# Side-chain changes in an antibody Fv against a BLUF domain-containing protein

The starting design was a 222-residue antibody Fv set against the strands and neighboring helices of a BLUF domain-containing protein from Azovibrio restrictus. All structures and binding outcomes here were computed, not measured.

Target: MTTELIHLIYCSTATHEMSEAELLALLAVARAQNPLLRLTGMLLYGGGVFLQVLEGPAASVDMLYKKLERDPRHHSLFLLEREPIRERSFPDWSMGFHYVDTNSPAGADFAGAFSLRQPGQGLDKPDIRPGIALEILRQFARSQR

Starting design: VH: QVQLQESGPGLVAPSQSLSITCTVSGFSLSYHSVNWVRQPPGKGLEWLGMIFSFGSTNYNSALKSRLSISKDNSKSQVFLKMNSLHTDDTARYYCARARLGVLAYWGQGTTVTVSS VL: DIVLTQSPASLSASVGETVTITCRASGNTNFLNAWYQQKQGKSPQLLVYYNSRLADGVPSRFSGSGSGTQYSLKINSLQPDDFGSYYCQHLGNHSTFGGGTKLEIK

Here is the predicted structure of the unmutated complex.
Amino acid sequence: MTTELIHLIYCSTATHEMSEAELLALLAVARAQNPLLRLTGMLLYGGGVFLQVLEGPAASVDMLYKKLERDPRHHSLFLLEREPIRERSFPDWSMGFHYVDTNSPAGADFAGAFSLRQPGQGLDKPDIRPGIALEILRQFARSQR
Amino acid sequence: QVQLQESGPGLVAPSQSLSITCTVSGFSLSYHSVNWVRQPPGKGLEWLGMIFSFGSTNYNSALKSRLSISKDNSKSQVFLKMNSLHTDDTARYYCARARLGVLAYWGQGTTVTVSS
Amino acid sequence: DIVLTQSPASLSASVGETVTITCRASGNTNFLNAWYQQKQGKSPQLLVYYNSRLADGVPSRFSGSGSGTQYSLKINSLQPDDFGSYYCQHLGNHSTFGGGTKLEIK
């Protein structure tokens, strides 16, 4: 009954500028549900754009992506990749988070949400495994500055 | 080795429908999206649409009413259908596999001429 | 939908020169962009994507840059094999190409 381990990487447009409270609520749900489905990943937000990496069993990833397609908090989802992987890039993260400040130090205000559960937060922390998913996230973060 | 090959009718009359098949090898349509792009003679590239690994589709907004993209994962084939052809639809038609959203692998293209 | 304005539409240059082709988007492309080369009678080939990342096998004399709504392709030390057409692309659910640049070597 083994399910193939995959990652899925997508980008989307938020329907409105997300507040800290809205992002915290979103993350709280993801962090509660993802371990039950053996999902890990990372979510980036900035400039009204989401970029997310989901890792886990293909059935769980696909099921979550179908729900995300119906989520009214974003639209114009663009699937960048869905492929088998040998190991997770974010094995210790039920859903990591990084805010990318496009206009101000407001990104510092969201840093607390990123660090709520684990030390060593952000894309520059040494406990994130290298791979193409991480490189895409870093490219996105640089492009929003 | 990733390969894509387009197969189409060559010559088609106006008002008829165009059907082109993209046969792929070296990758699975269950994990990769495929895009369709055309190029009229002497002109630039025009994106027509795409089909995602999950089967959902997006189309060029100006052509959406005439386009349909579908696939058969088990046959490794992607299909482009365009209705109500005009002479302006004369072009070389390409399929391309996206890698990280970019079109890294292209077929050779197939020329379709729409003429009476 | 994002509209791409690519300039120049045509360009003549000598071997050894450096040229730059520019693509301006009607909205922020969020690094979701690419550049392609197309030689006469051939399929397009990916050169650069995500502003500045070179595709495999592309010589380092090609480079890309960009931010926000504008991005560019630069070709250092032009070679005879570089003539052809160049296209920028916005990647997305409603993808678009720029109008193209025909590069002719003197």
């Amino acid at each position: 009954m083994t399910t193939e381990l995959i990652h899925l990487i997508y980008c989307s447009t938020a329907t409105h500028e997300m507040s800290e409270a809205e992002l915290l609520a979103l993350l709280a749900v993801a962090r509660a549900q993802n371990p039950l489905l053996r999902l890990t990943g990372m979510l980036l937000y900035g400039g009204g754009v989401f970029l997310q990496v989901l890792e886990g069993p293909a059935a769980s990833v696909d099921m979550l992506y179908k729900k995300l397609e119906r989520d009214p908090r974003h639209h114009s989802l663009f699937l960048l990749e869905r492929e088998p992987i040998r190991e997770r890039s974010f094995p210790d993260w039920s859903m990591g988070f990084h805010y990318v400040d496009t206009n101000s130090p407001a990104g510092a205000d969201f840093a607390g949400a990123f660090s709520l559960r684990q030390p060593g937060q952000g894309l520059d922390k040494p406990d994130i495994r290298p791979g193409i998913a991480l490189e895409i996230l870093r490219q996105f973060a640089r492009s929003q500055r | 080795q990733v390969q894509l090959q387009e197969s189409g009718p060559g010559l088609v009359a106006p008002s008829q429908s165009l059907s082109i098949t993209c046969t792929v090898s070296g990758f699975s349509l269950s994990y990769h999206s495929v895009n369709w792009v055309r190029q009229p003679p002497g002109k630039g590239l025009e994106w027509l649409g795409m089909i995602f690994s999950f089967g959902s589709t997006n189309y060029n907004s100006a052509l959406k009413s005439r386009l349909s993209i579908s696939k058969d994962n088990s046959k490794s084939q992607v299909f482009l259908k365009m209705n109500s052809l005009h002479t302006d639809d004369t072009a070389r038609y390409y399929c391309a596999r996206a890698r990280l959203g970019v079109l890294a692998y292209w077929g050779q293209g197939t020329t379709v001429t729409v003429s009476s | 939908d994002i509209v791409l304005t690519q300039s120049p539409a045509s360009l003549s240059a000598s071997v050894g020169e450096t040229v730059t082709i520019t693509c301006r988007a009607s909205g922020n492309t969020n690094f979701l962009n690419a550049w392609y080369q197309q030689k006469q009678g051939k399929s397009p080939q990916l050169l650069v994507y995500y502003n500045s990342r070179l595709a495999d096998g592309v010589p380092s004399r090609f480079s890309g840059s960009g931010s926000g709504t504008q991005y560019s392709l630069k070709i250092n030390s032009l070679q005879p094999d570089d003539f052809g057409s160049y296209y920028c692309q916005h990647l997305g659910n409603h993808s678009t190409f720029g109008g193209g640049t025909k590069l002719e070597i003197k």

Numbering runs sequentially along each chain, without an antibody scheme. Heavy-chain Tyr31, His32 and Arg99 faced an acidic patch formed by target Glu4, Glu81 and Glu83. Heavy-chain Met50 and Phe52 covered target Phe78 and Leu79 on a strand, while light-chain Phe31 and Tyr50 met the target helix around Gln139. The best design at each stage served as the template.

## Round 1: light-chain Y50H

The predicted binding verdict for Y50H was little change, and the template stayed. Histidine kept tyrosine's contact and backbone hydrogen bond with target Gln139 and also reached Ile136. The smaller ring apparently did much the same job.

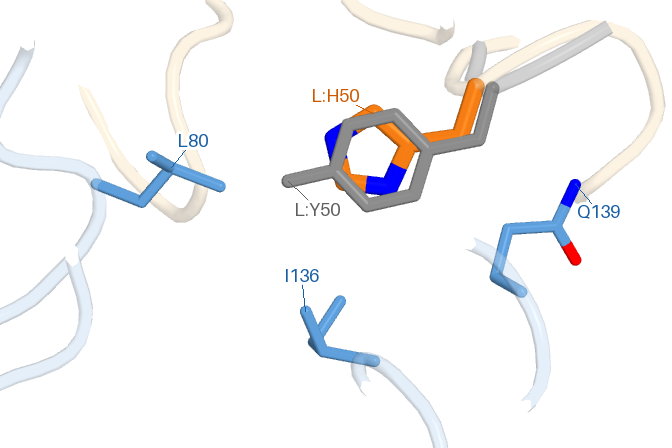
Light-chain Y50H beside target Ile136 and Gln139, with the old side chain gray, the new one orange and target residues blue. These views use one predicted model apiece and draw its polar contacts as dashes; some don't hold up in repeat predictions, and the text doesn't count them.

## Round 2: light-chain L32M + N93E

With L32M + N93E, the complex was expected to be far less stable. Methionine traded leucine's contact with target Cys11 for Phe78 and Leu80. Glutamate lost asparagine's hydrogen bond to the target Leu77 backbone and only grazed Phe78. An unpaired charge near these hydrophobic residues may have been costly, but neither change was tested alone.

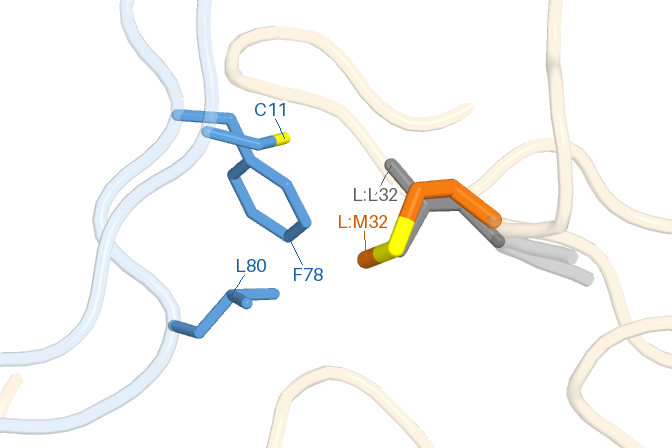
Light-chain L32M beside target Cys11, Phe78 and Leu80.

## Round 3: heavy-chain F54D

F54D had an unfavorable effect on predicted binding. Phenylalanine had rested against target Tyr65 and Arg82. Aspartate formed a salt bridge with Arg82 but left Tyr65, and heavy-chain Arg99 lost its bridge to target Glu81. The new charge pair apparently could not repay those losses.

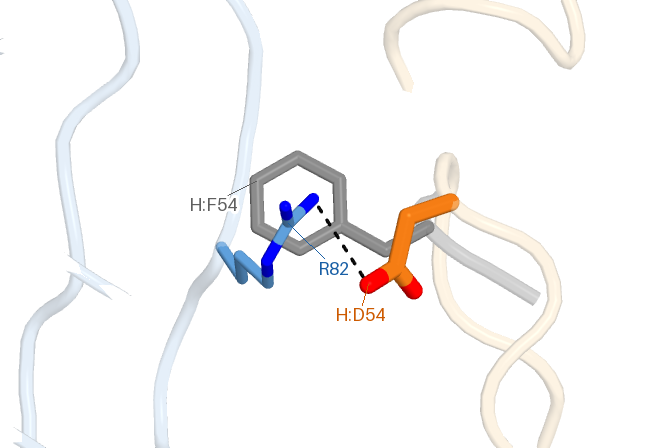
Heavy-chain F54D beside target Arg82, with the old binder laid onto the new pose.

## Round 4: heavy-chain Y31A + R99E

When Y31A + R99E was modeled, the complex was greatly destabilized. Tyrosine had hydrogen-bonded to target Glu4, and arginine had paired with Glu81 and Glu83. The variant could not be placed reliably, so its contacts were unknown. Losing a ring and pointing an acid at an acidic patch were both plausible causes.

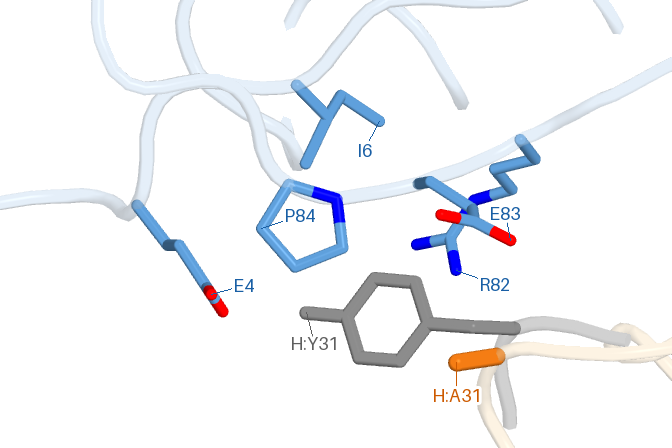
Heavy-chain Y31A, laid onto the earlier design's pose, beside target Glu4, Glu83 and Pro84.

## Round 5: heavy-chain H32K

For H32K, the computed verdict was improved binding, and this became the template. Histidine's hydrogen bond to target Glu83 gave way to a salt bridge, although heavy-chain Arg99 lost its bridge to target Glu81. Lysine is more reliably charged than histidine, which may have suited the acidic patch in this design.

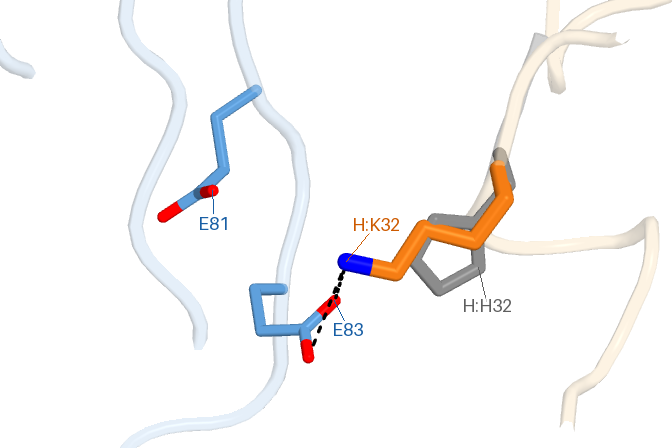
Heavy-chain H32K beside target Glu81 and Glu83.

## Round 6: heavy-chain Y31K + light-chain Y50L

Once the binder acquired Y31K + Y50L, the predicted complex was much less stable. Lysine lost the hydrogen bond to target Glu4 and scarcely reached Glu83 or Pro84. Leucine touched target Ile136 and Gln139 without the earlier backbone hydrogen bond, and heavy-chain Ser30 lost its bond to target Arg82. Simply adding positive charge near the acids did not appear to offset these losses.

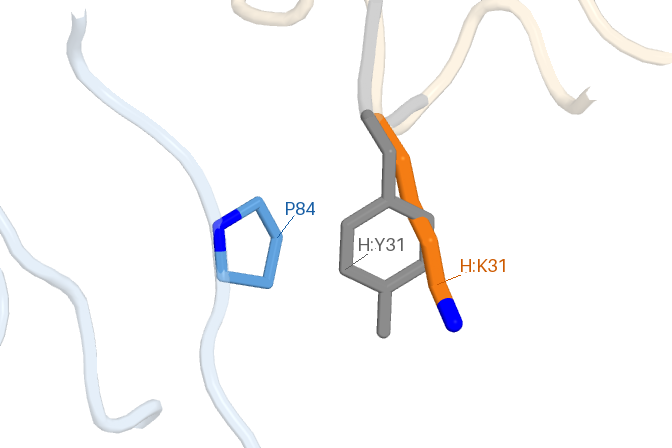
Heavy-chain Y31K beside target Pro84, with the old binder laid onto the new pose.

## Round 7: heavy-chain F54Y + L100P

The modeled effect of F54Y + L100P on binding was strongly unfavorable. Tyrosine moved to target Leu79, leaving phenylalanine's site among Leu8, Asp62, Tyr65 and Arg82. Proline lost leucine's backbone-to-backbone hydrogen bond with target Leu80 and its contacts with Ile132 and Ile136. Proline lacks an amide hydrogen and restricts loop shape, so it may have fitted poorly along the strand, though its share of the loss was not isolated.

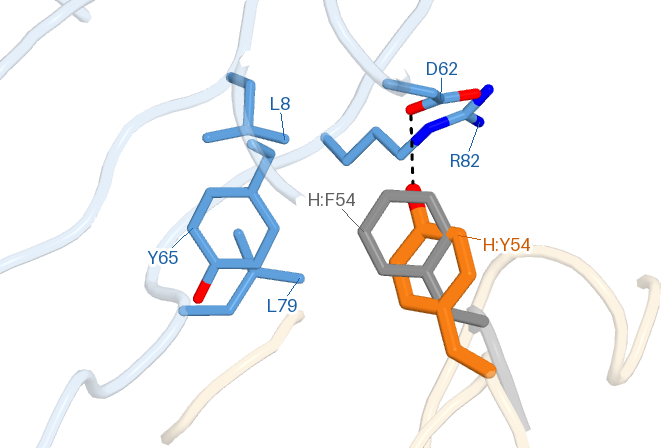
Heavy-chain F54Y among target Leu8, Asp62, Tyr65, Leu79 and Arg82.

## Round 8: heavy-chain Y31W + F54L

When Y31W + F54L was modeled, the complex was stabilized, and both changes entered the template. Tryptophan gave up the hydrogen bond to target Glu4 but spread across Glu4, Ile6, Arg82, Glu83 and Pro84. Of phenylalanine's partners, leucine kept only target Arg82. The broad indole may have outweighed that reduced packing, but the gain belonged to the pair.

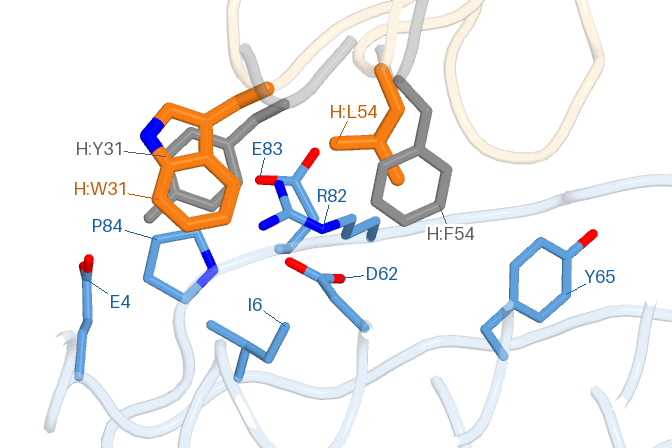
Heavy-chain Y31W + F54L among target Glu4, Ile6, Tyr65, Arg82 and Pro84.

## Round 9: light-chain L91S

The verdict on L91S was weaker predicted binding. Leucine had only brushed target Phe78, whereas serine settled against it, as did heavy-chain Met50 and light-chain Leu32. These added contacts did not explain the decline.

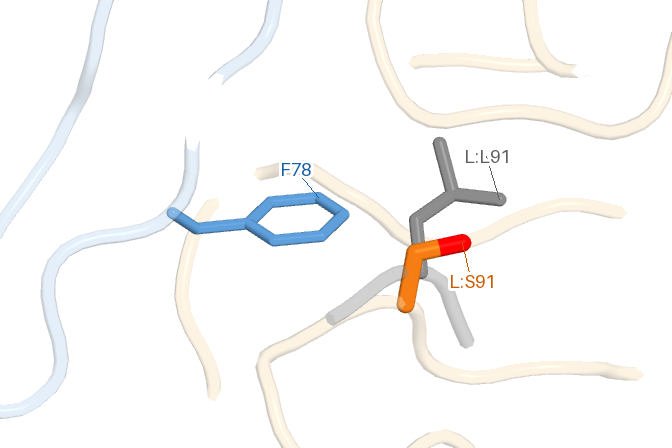
Light-chain L91S beside target Phe78.

## Round 10: light-chain L91M + N93K

With L91M + N93K, the complex was expected to be about as stable as before, and the template was kept. Methionine made fuller contact with target Phe78, while lysine lost the hydrogen bond to the Leu77 backbone. Packing on target Ile136 also diminished elsewhere. Gains and losses may have canceled.

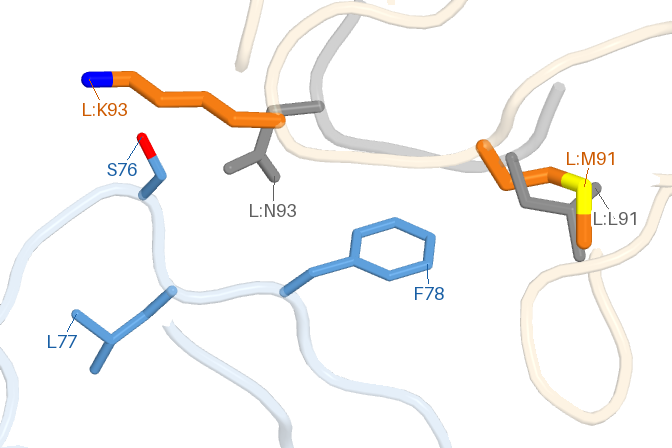
Light-chain L91M + N93K beside target Ser76, Leu77 and Phe78.

## Round 11: heavy-chain L54R + light-chain N93S

L54R + N93S had a strongly unfavorable effect on computed binding. Arginine exchanged leucine's contact with target Arg82 for a salt bridge to Asp62. Serine touched target Ser76 but lacked the hydrogen bond to Leu77. As with aspartate, a salt bridge from heavy-chain position 54 accompanied a poorer design, although the second change left the cause uncertain.

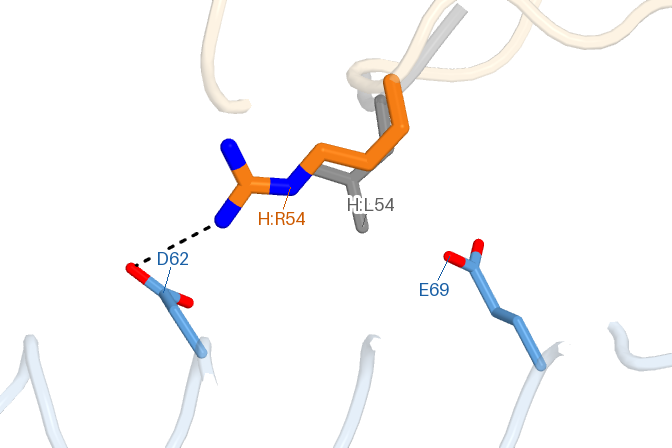
Heavy-chain L54R beside target Asp62 and Glu69, with the old binder laid onto the new pose.

## Round 12: light-chain L32A

When L32A was modeled, the complex was destabilized. Leucine had lightly touched target Cys11, Phe78 and Leu80, while alanine held no lasting contact. Light-chain Asn93 also lost its hydrogen bond to target Leu77. Even loosely fitted, leucine probably filled useful hydrophobic space.

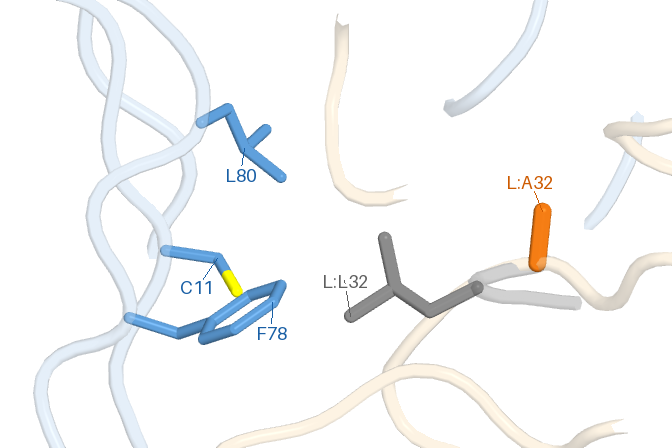
Light-chain L32A beside target Cys11, Phe78 and Leu80.

## Round 13: heavy-chain L100K + light-chain N30I

For L100K + N30I, the predicted verdict was worse binding. Lysine kept target Ile132 but lost Glu81 and Ile136, forming no salt bridge. Isoleucine replaced asparagine's glancing contacts with packing on target Val49 and Phe140. A charge beside the target's isoleucines may have cost more than this packing returned.

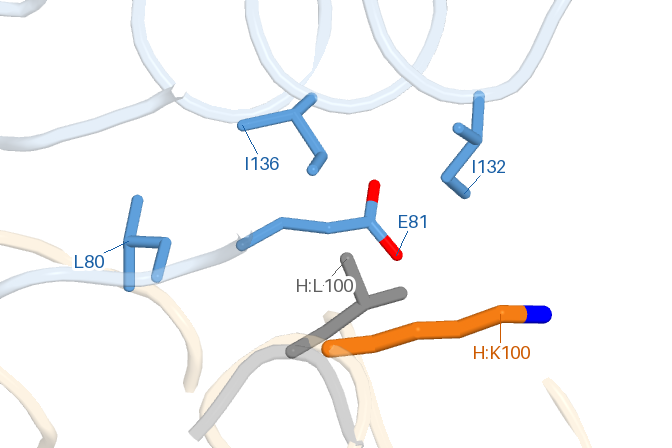
Heavy-chain L100K beside target Glu81, Ile132 and Ile136.

## Round 14: heavy-chain F52Q

With F52Q, the complex was predicted to be more stable, and the change joined the template. Phenylalanine had lain against target Phe78 and Leu79. Glutamine stayed on Leu79 and hydrogen-bonded to its backbone, probably satisfying an exposed polar group that a phenyl ring could only cover. Heavy-chain Leu54 also gained target Asp62 and Tyr65, while light-chain Asn93 lost its bond to target Leu77.

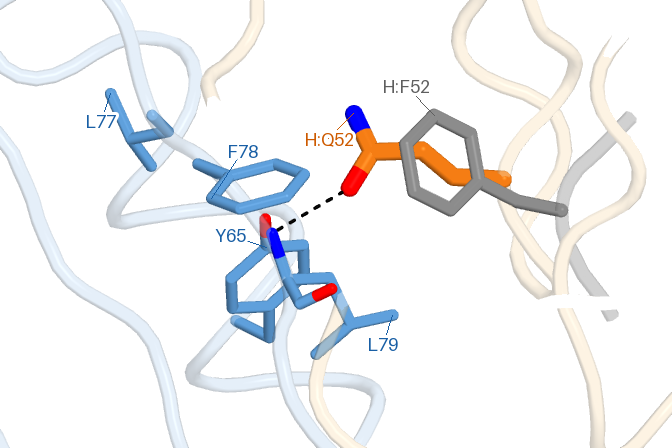
Heavy-chain F52Q beside target Tyr65, Phe78 and Leu79.

## Round 15: heavy-chain L54G

The computed effect of L54G on binding was unfavorable. Glycine kept none of leucine's contacts with target Asp62, Tyr65 and Arg82, and light-chain Arg53 lost a hydrogen bond to target Gln139. The site seemed to need nonpolar bulk, and glycine may also have loosened the loop.

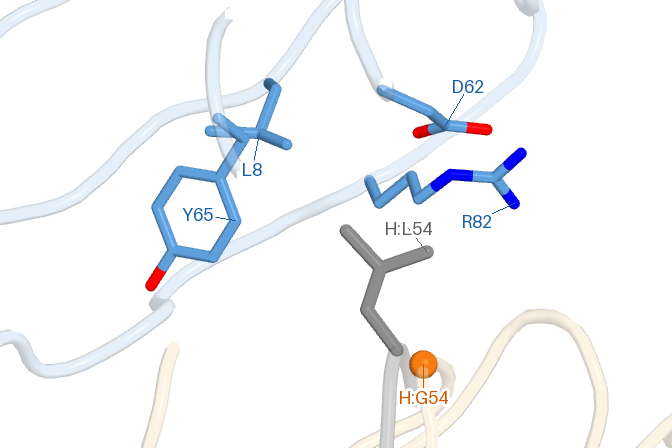
Heavy-chain L54G beside target Asp62, Tyr65 and Arg82.

## Round 16: heavy-chain G101N

When G101N was modeled, the complex lost stability. Glycine had only skimmed target Phe78 and Leu80, whereas asparagine pressed on Phe78 and hydrogen-bonded to the Leu79 backbone. Light-chain Arg53 lost its bond to target Gln139. The local contacts did not account for the result, though the loop may have relied on glycine's small size or flexibility.

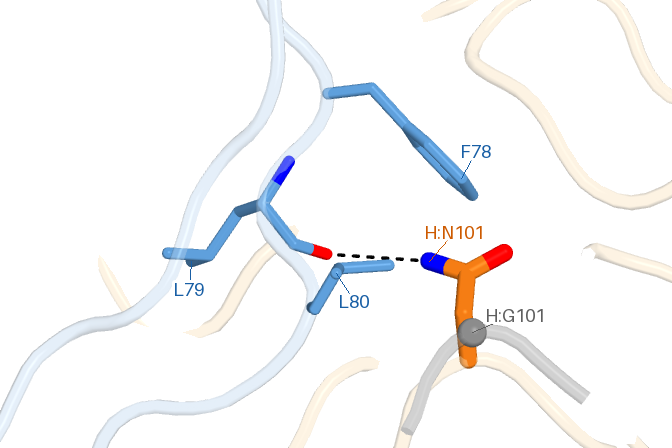
Heavy-chain G101N beside target Phe78, Leu79 and Leu80.

## Round 17: heavy-chain K32H

The verdict on K32H was roughly steady predicted binding, so the template kept lysine. Histidine lost the salt bridge and hardly reached target Glu83. Lysine's earlier advantage may have depended on surroundings that had since changed.

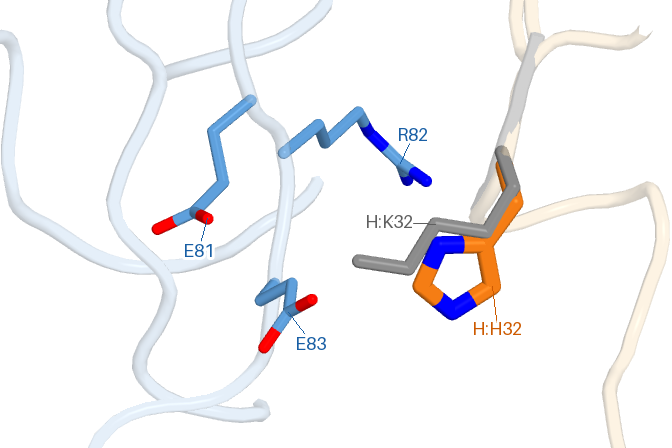
Heavy-chain K32H beside target Glu81, Arg82 and Glu83.

## The resulting design

The best design came from round 14 and carried heavy-chain Y31W + H32K + F52Q + F54L, with the light chain unchanged. Its predicted binding was far better than the starting design's, and its interface was modeled with confidence.

Final design: VH: QVQLQESGPGLVAPSQSLSITCTVSGFSLSWKSVNWVRQPPGKGLEWLGMIQSLGSTNYNSALKSRLSISKDNSKSQVFLKMNSLHTDDTARYYCARARLGVLAYWGQGTTVTVSS VL: DIVLTQSPASLSASVGETVTITCRASGNTNFLNAWYQQKQGKSPQLLVYYNSRLADGVPSRFSGSGSGTQYSLKINSLQPDDFGSYYCQHLGNHSTFGGGTKLEIK

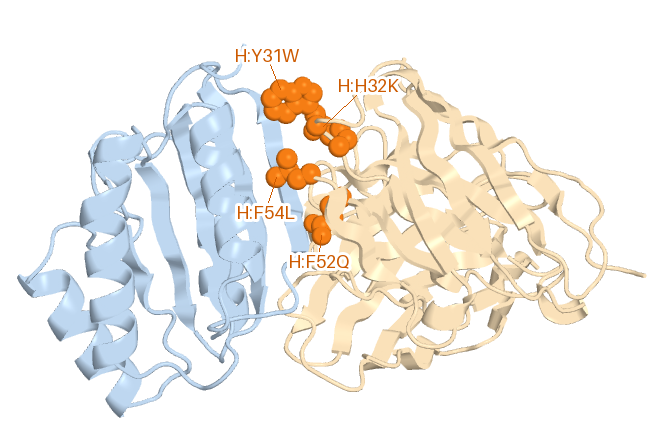
The whole final complex, with the target pale blue, the binder pale orange and side chains that differ from the start as orange spheres.

## What this target wants from a binder

The predictions favored hydrogen bonds along the target strand, from heavy-chain Gln52 to the target Leu79 backbone and between the backbones of heavy-chain Leu100 and target Leu80. Nearby, they favored a broad aromatic at heavy-chain 31 over target Ile6 and Pro84, and a nonpolar side chain at heavy-chain 54 against target Tyr65 and Arg82. Lysine at heavy-chain 32 suited target Glu83, though its benefit depended on context.

Light-chain positions 32 and 91 did better with leucine than with small side chains near target Phe78 and Leu80. Light-chain Phe31 and Tyr50 held the helix around target Gln139, with histidine tolerated in place of that tyrosine.

The predictions disfavored aspartate or glycine at heavy-chain 54 and asparagine at heavy-chain 101. Paired changes also cast doubt on heavy-chain Ala31, Lys31, Arg54, Tyr54, Glu99, Pro100 and Lys100. A new salt bridge or extra contact was not enough by itself to improve predicted binding.